# Substitutions in a nanobody against CutA

The target was the bacterial cation tolerance protein CutA: MEDQAIVVLVTAPDMETGREIGRILVEKKLAACANVISPVNSLFTWEGKINDEQEVLLIIKSRLSIFQDRLLPAILELHPYQVPEVLALPVLVGNPAYLEWIAESTAGEL

The starting nanobody, numbered sequentially along the chain: QVQLVESGGGLVQAGGSLRLSCAASGFTISGKPVHWYRQAPGKEREWVAAIYKSGTYTHYADSVKGRFTISRDNAKNTVYLQMNSLKPEDTAVYYCNVYVNPSPFPAKIYWGQGTQVTVSS

Modelled complex:
């Protein structure tokens, strides 16, 4: 069964945390690549108030087949938030060579 | 109220050892990543070590690998940094930090006040 490439969106409190998470995921072959984008302003309602927080955004390239049992638990272990934002989106189409590279780069052990 | 208090610093000769403590109050340290940083006068803050949510995964800066060990004692609500084979370059104020969620997310970062480590040659 062919494996679906995914992009996983994760917000983190600062660049240091985002880079740390991205590095560890790539080193463990749970991600082929992690972009860390700053600044990000996160607007949300909590306890009846609009909050406006500065964060960073990770864009993680990985595979669907390892998401639930390997990638997600690793992110949750590393992430400082109690309920971190971790959202996987399927890659509908892409550069075939890049998609192959994602598969090769994540074809390892934890 | 949420607080972190570092202790255990002091003056030590090169080659010696110190054990730093990061004691948490107002929240439970178990299940939270805790990081140690250090800052020498006139230098930028430098990451040193981390212990993650499970307590079994740890990570160290290259400059301290093999010499420093981070650990957590959940019963004492405290994280430790055991520093062995100390060098003059380890002289710095050492800080711990944690993110604490008064809401599910985003969490707020809390730092301790720091503890001075001075390594004489």
């Amino acid at each position: 069964m062919e494996d679906q490439a995914i992009v996983v969106l994760v917000t983190a409190p600062d660049m240091e945390t985002g880079r740390e998470i991205g590095r560890i995921l790539v080193e463990k072959k749970l991600a082929a690549c992690a972009n860390v984008i700053s600044p990000v302003n996160s607007l949300f309602t909590w306890e009846g108030k609009i909050n406006d927080e500065q964060e960073v955004l990770l864009i993680i390239k990985s595979r669907l087949s390892i998401f639930q049992d390997r990638l997600l638990p690793a992110i949750l272990e590393l992430h400082p938030y109690q309920v971190p934002e971790v959202l996987a989106l399927p890659v509908l189409v892409g550069n075939p060579a890049y998609l192959e590279w994602i598969a090769e780069s994540t074809a390892g052990e934890l | 109220q949420v607080q972190l208090v570092e202790s255990g610093g002091g003056l030590v000769q090169a080659g010696g050892s110190l054990r730093l403590s990061c004691a948490a109050s107002g929240f439970t340290i178990s299940g939270k990543p805790v990081h140690w940083y250090r800052q020498a006068p006139g230098k930028e803050r430098e990451w040193v070590a981390a212990i993650y949510k499970s307590g079994t995964y740890t990570h160290y800066a290259d400059s301290v690998k093999g010499r420093f060990t981070i650990s957590r004692d959940n019963a004492k609500n405290t994280v430790y940094l055991q520093m062995n084979s100390l060098k003059p370059e380890d002289t710095a104020v050492y800080y711990c930090n944690v993110y604490v969620n008064p809401s599910p997310f985003p969490a707020k970062i809390y730092w301790g006040q720091g503890t001075q480590v001075t390594v004489s040659s």

All structures and binding effects here were computed rather than measured, and may be mistaken.

Step 1. T28S was predicted to make the nanobody bind no differently. Neither threonine nor serine at this CDR1 position held a steady contact with CutA, so the lost methyl group probably mattered little. The starting design remained the parent.

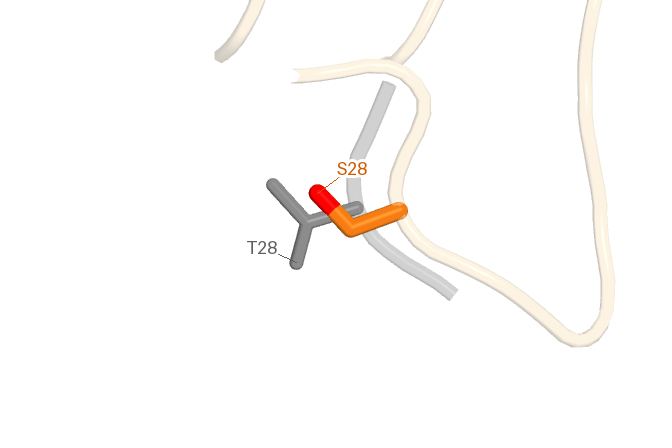
T28S, with no target residue near enough to draw; close-ups show old side chains in gray, new ones in orange and target residues in blue. These views use one predicted model apiece and draw its polar contacts as dashes; the text follows the consensus of the predictions, so the two can differ.

Step 2. S54Y, Y57L, N101W and F105V together greatly destabilized the modelled complex. In the parent's CDR2, Ser54 hydrogen-bonded to target Glu77, and Tyr57 lay against target Ile24 and Leu78; the CDR3 residues Asn101 and Phe105 only grazed CutA. The variant could not be placed reliably, leaving the cause unclear, and was dropped.

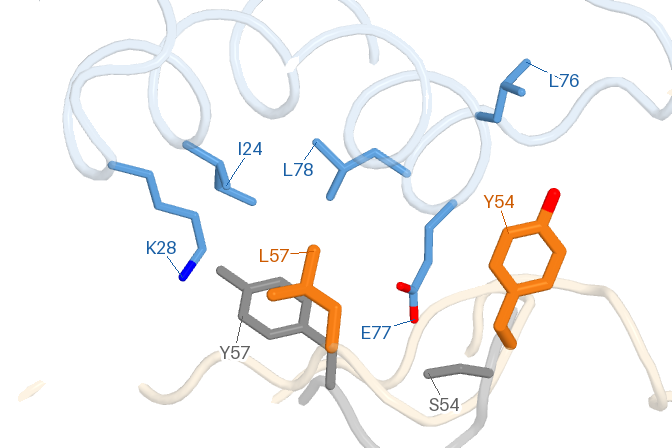
Y57L and S54Y with target Ile24, Lys28, Glu77 and Leu78.

Step 3. H35Y, A50P, Y52S and Y57A were expected to weaken the complex severely, and were discarded. Binder His35 and Ala50 had skimmed target Glu20, while Tyr52 hydrogen-bonded to it and rested on target Glu77 and Leu78. Shrinking both CDR2 tyrosines plausibly removed packing against these helices, though no dependable pose showed it.

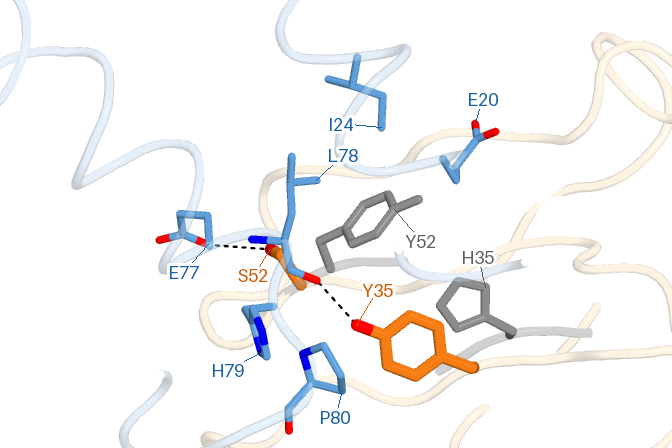
Y52S and H35Y with target Glu20, Ile24, Glu77 and Leu78.

Step 4. The form carrying H35K, Y52H, S103K and F105W performed worse than the parent in the prediction. It altered the binder's Tyr52 again, along with CDR3 Ser103, which had leaned on target Trp46. Its position on CutA was uncertain, so no single substitution could be blamed. The parent stayed.

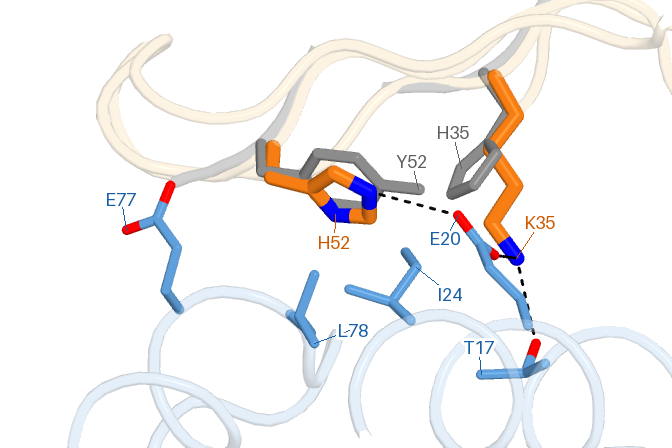
Y52H and H35K with target Thr17, Glu20, Glu77 and Leu78.

Step 5. Y99V seemed to hurt predicted binding badly and was rejected. Tyr99 in CDR3 had packed against target Pro13 and Pro80 and hydrogen-bonded to target Asp14. Although the variant gave no trustworthy pose, valine was probably too short to span those prolines.

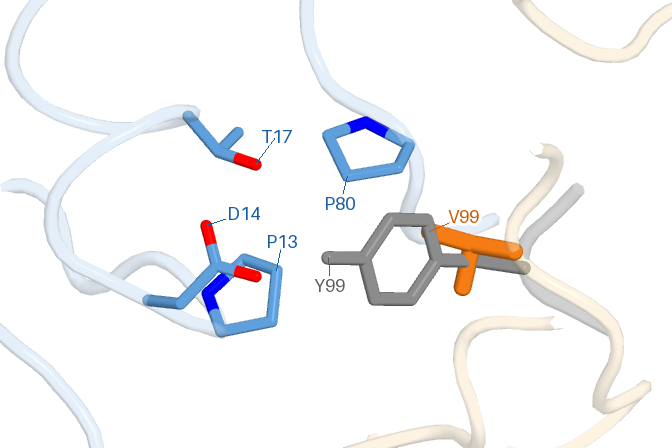
Y99V with target Pro13, Asp14, Thr17 and Pro80.

Step 6. For Y52L, S54W, N101T and S103T, the computed verdict was strongly detrimental. The set removed the CDR2 hydroxyls that had bonded to target Glu20 and Glu77. That may have contributed, but the pose was unresolved and CDR3 had changed too. The parent was kept.

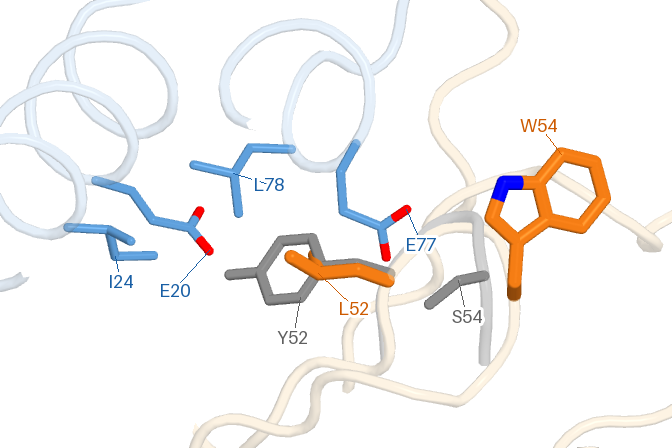
Y52L and S54W, laid onto the parent's pose, with target Glu20, Ile24, Glu77 and Leu78.

Step 7. P106R was predicted to make the nanobody bind far better. The CDR3 proline had packed against target Phe44, Glu53, Glu55 and Tyr81. Arginine stayed against Phe44 and Glu53, adding a salt bridge to Glu53 and a hydrogen bond to target Asn51, while binder Asn101 bonded to the backbone of target Pro80. A long, positive side chain plausibly suited these acidic strands, though shedding proline's backbone constraint may also have helped. This variant became the parent.

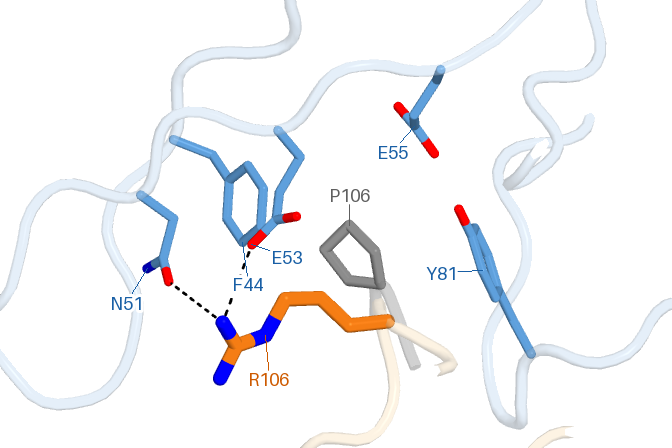
P106R with target Phe44, Asn51, Glu53, Glu55 and Tyr81.

Step 8. K53L, Y57L, F105Y and R106K sharply destabilized the modelled complex and were dropped. Lys53 in CDR2 had hydrogen-bonded to the backbone of target Leu76, His79 and Tyr81, which a leucine side chain cannot do. Binder Leu57 lost contact with target Ile24 and Lys28, Tyr105 packed as before, and Lys106 paired with target Glu55 instead of Glu53. Losing the backbone bonds was a likely cause, but was not isolated.

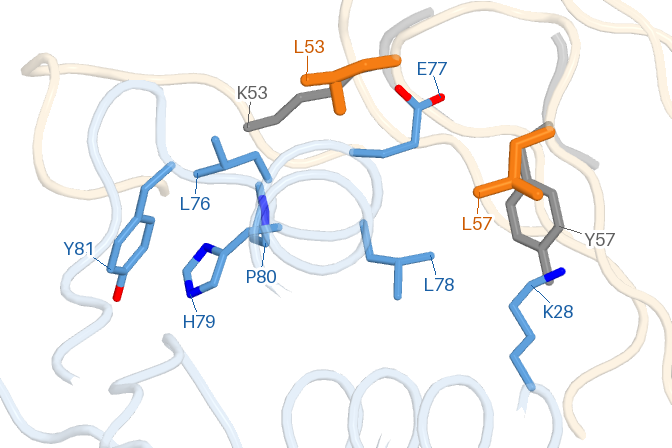
K53L and Y57L with target Lys28, Leu76, Glu77, His79 and Tyr81.

Step 9. Y99W was expected to leave the complex essentially unchanged. Tryptophan gave up tyrosine's hydrogen bonds to target Asp14 and Thr17 but still covered target Pro13, Asp14 and Pro80. Alongside the valine result, this suggested that a large ring mattered more than the hydroxyl. The parent retained Tyr99.

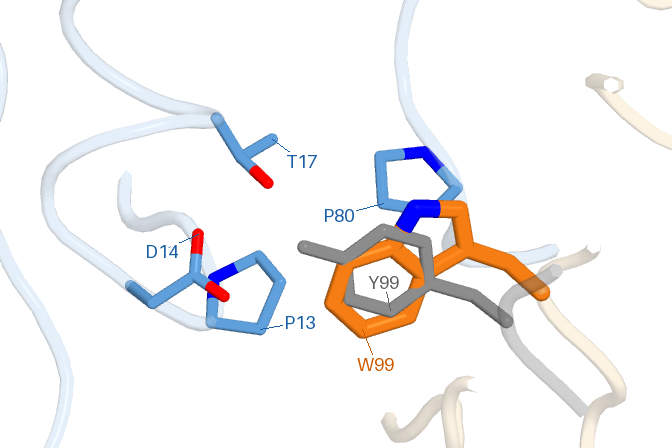
Y99W with target Pro13, Asp14, Thr17 and Pro80.

Step 10. The R106F form was computed to perform on a par with the parent. Phenylalanine lost the salt bridge and hydrogen bond, packing instead against target Glu53 and Tyr81. Positive charge therefore appeared dispensable when a ring occupied the site. Binder Arg106 stayed.

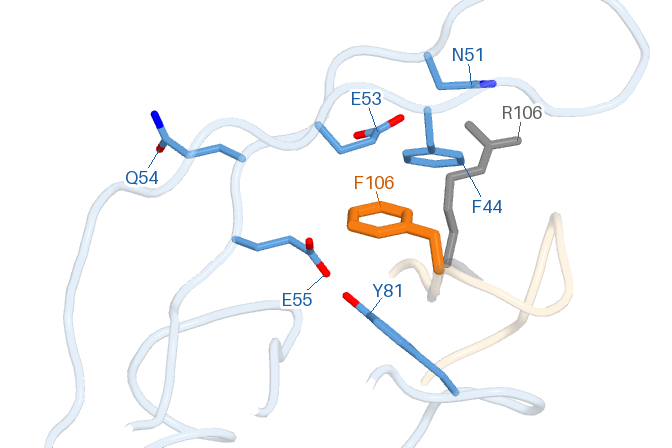
R106F with target Phe44, Asn51, Glu53 and Tyr81.

Step 11. K53R, Y57D, Y99L and A107P appeared to harm predicted binding greatly and were rejected. The set replaced the binder's backbone-bonding Lys53, removed the Tyr99 ring, put an acid near target Glu77, and changed CDR3 Ala107, which had sat against target Pro80 and Tyr81. Any of these could have mattered, and no credible pose distinguished them.

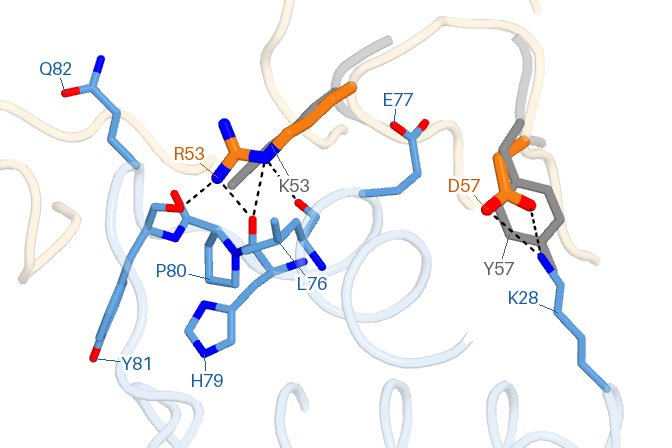
K53R and Y57D with target Lys28, Leu76, Glu77, His79 and Tyr81.

Step 12. A50R was judged heavily detrimental in the prediction. The CDR2 alanine had only brushed target Glu20, whereas arginine formed a salt bridge with it; meanwhile, binder Lys53 lost its packing on target Pro80. The contacts did not explain so large a loss, though arginine may have crowded the site. Ala50 was retained.

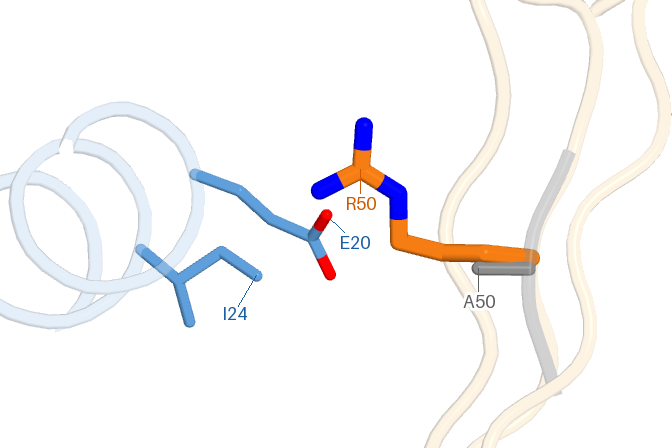
A50R with target Glu20 and Ile24.

Step 13. R106H was predicted to leave the nanobody binding about as well. Histidine lay against target Phe44, Glu53 and Tyr81 without a salt bridge. Arginine, phenylalanine and histidine all offer a sizeable flat group, which may explain their similar showing. The parent was unchanged.

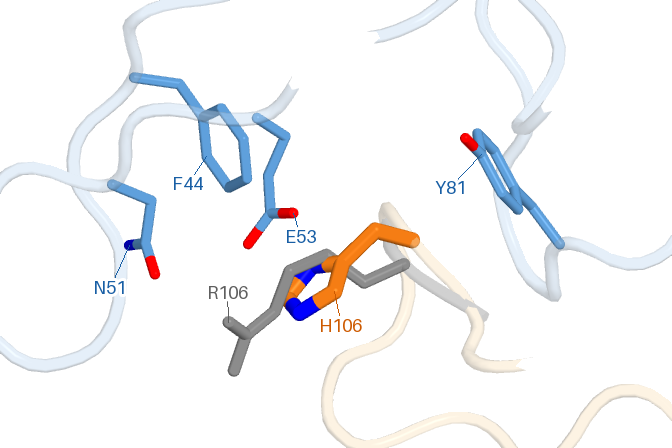
R106H with target Phe44, Asn51, Glu53 and Tyr81.

Step 14. P33I stabilized the modelled complex. The CDR1 proline had touched only target Pro80, while isoleucine also reached target Leu78 and His79. Its branched, hydrophobic side chain probably covered this junction of helix and loop more fully. The variant became the parent.

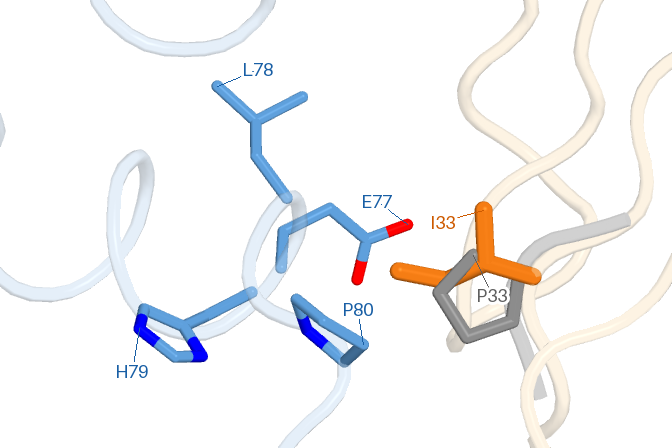
P33I with target Leu78, His79 and Pro80.

Step 15. Y99W, on this parent, was expected to leave the complex about as strong. Tryptophan traded the hydrogen bonds to target Asp14 and Thr17 for packing against target Pro13, and kept its contact with target Pro80. The exchange again appeared even, and Tyr99 stayed.

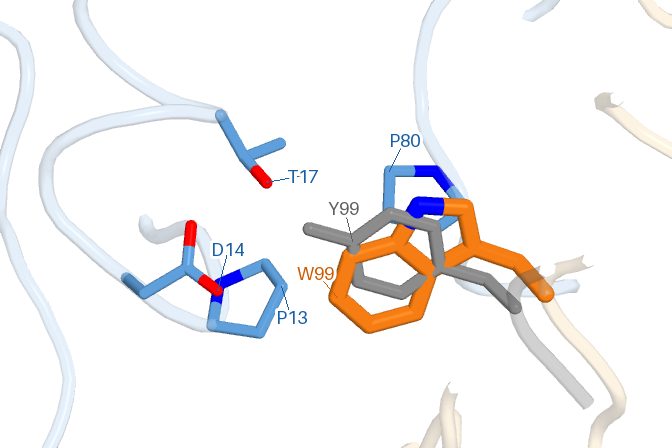
Y99W with target Pro13, Asp14, Thr17 and Pro80.

Step 16. The form carrying S30E, Y57N, Y99W and S103N was predicted to outperform the parent, and replaced it. In CDR1, Glu30, like serine, made no lasting contact. Binder Asn57 kept only target Glu77 from tyrosine's wider footprint, Trp99 covered target Pro13, Asp14 and Pro80, and Asn103 remained against target Trp46. Binder Arg106 gained a salt bridge to target Glu55 and packing on target Tyr81. Since Y99W alone had been neutral, the gain probably involved the other substitutions, but none could be singled out.

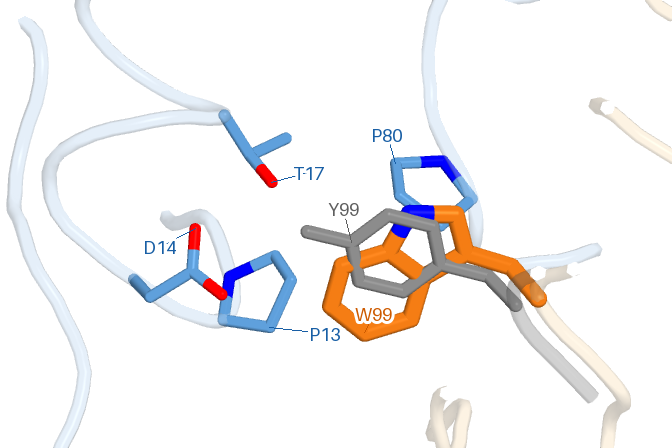
Y99W with target Pro13, Asp14, Thr17 and Pro80.

Step 17. A107V seemed to damage predicted binding severely. Alanine had fitted against target Pro80 and Tyr81; valine touched target Pro13 and Tyr81 instead. Binder Trp99 lost target Pro13, and binder Ile33 lost target Leu78 and His79, suggesting that the extra bulk dislodged other contacts. Ala107 was kept.

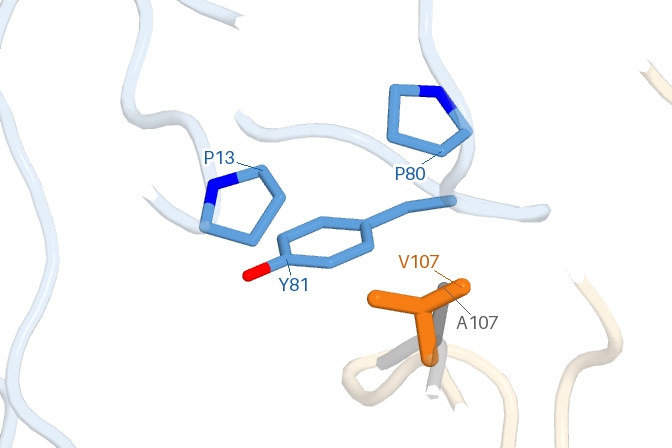
A107V with target Pro13, Pro80 and Tyr81.

Step 18. The computed verdict on P104S was inconsequential. Serine lost the CDR3 proline's packing against target Val83 but preserved its backbone hydrogen bonds with target Gln82 and Val83, and binder Asn101 gained a bond to Gln82. The backbone apparently mattered more than the side chain here. The parent stood.

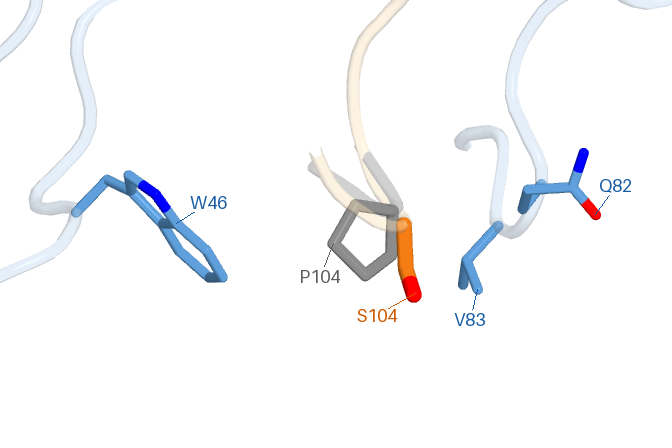
P104S with target Trp46, Gln82 and Val83.

Step 19. T28S was predicted to make no real difference to how this parent bound. Neither side chain engaged CutA steadily from this CDR1 position, and Thr28 was retained.

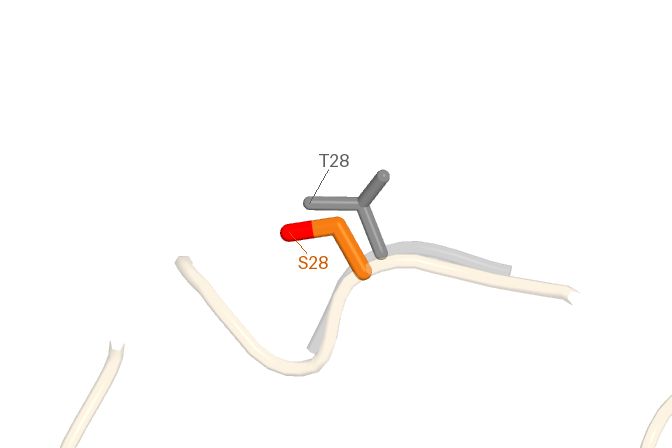
T28S, with no target residue near enough to draw.

The best design came from step 16 and carried S30E, P33I, Y57N, Y99W, S103N and P106R. It had a confidently modelled interface and was predicted to bind far better than the start.

Its sequence was: QVQLVESGGGLVQAGGSLRLSCAASGFTIEGKIVHWYRQAPGKEREWVAAIYKSGTNTHYADSVKGRFTISRDNAKNTVYLQMNSLKPEDTAVYYCNVWVNPNPFRAKIYWGQGTQVTVSS

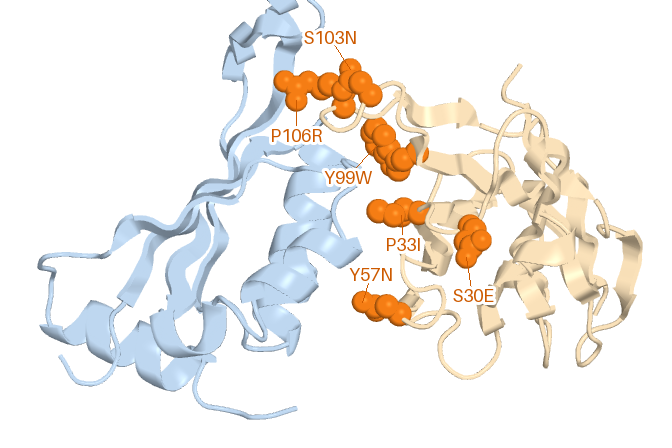
The whole final complex, with CutA in pale blue, the nanobody in pale orange and side chains that differ from the start as orange spheres.

The predictions favored a binder that surrounded CutA's stretch from Leu76 to Val83. Hydrophobic Ile33 and small Ala107 packed against it, Lys53 and the main chain at binder position 104 bonded to its backbone, and Ser54 bonded to target Glu77. Binder Tyr52 joined target Glu20 to Leu78 through its hydroxyl and ring. Positions 52 to 54 looked worth preserving, although they were only changed in groups.

In CDR3, the predictions favored a large aromatic residue at position 99, between target Pro13 and Pro80, and arginine, phenylalanine or histidine rather than proline at 106, facing target Glu53. Binder positions 28 and 104 tolerated serine, and 57 did not require a ring. The changes to avoid were shrinking position 99 to valine, enlarging Ala107 to valine, and putting arginine at position 50, where even a new salt bridge came with much weaker predicted binding.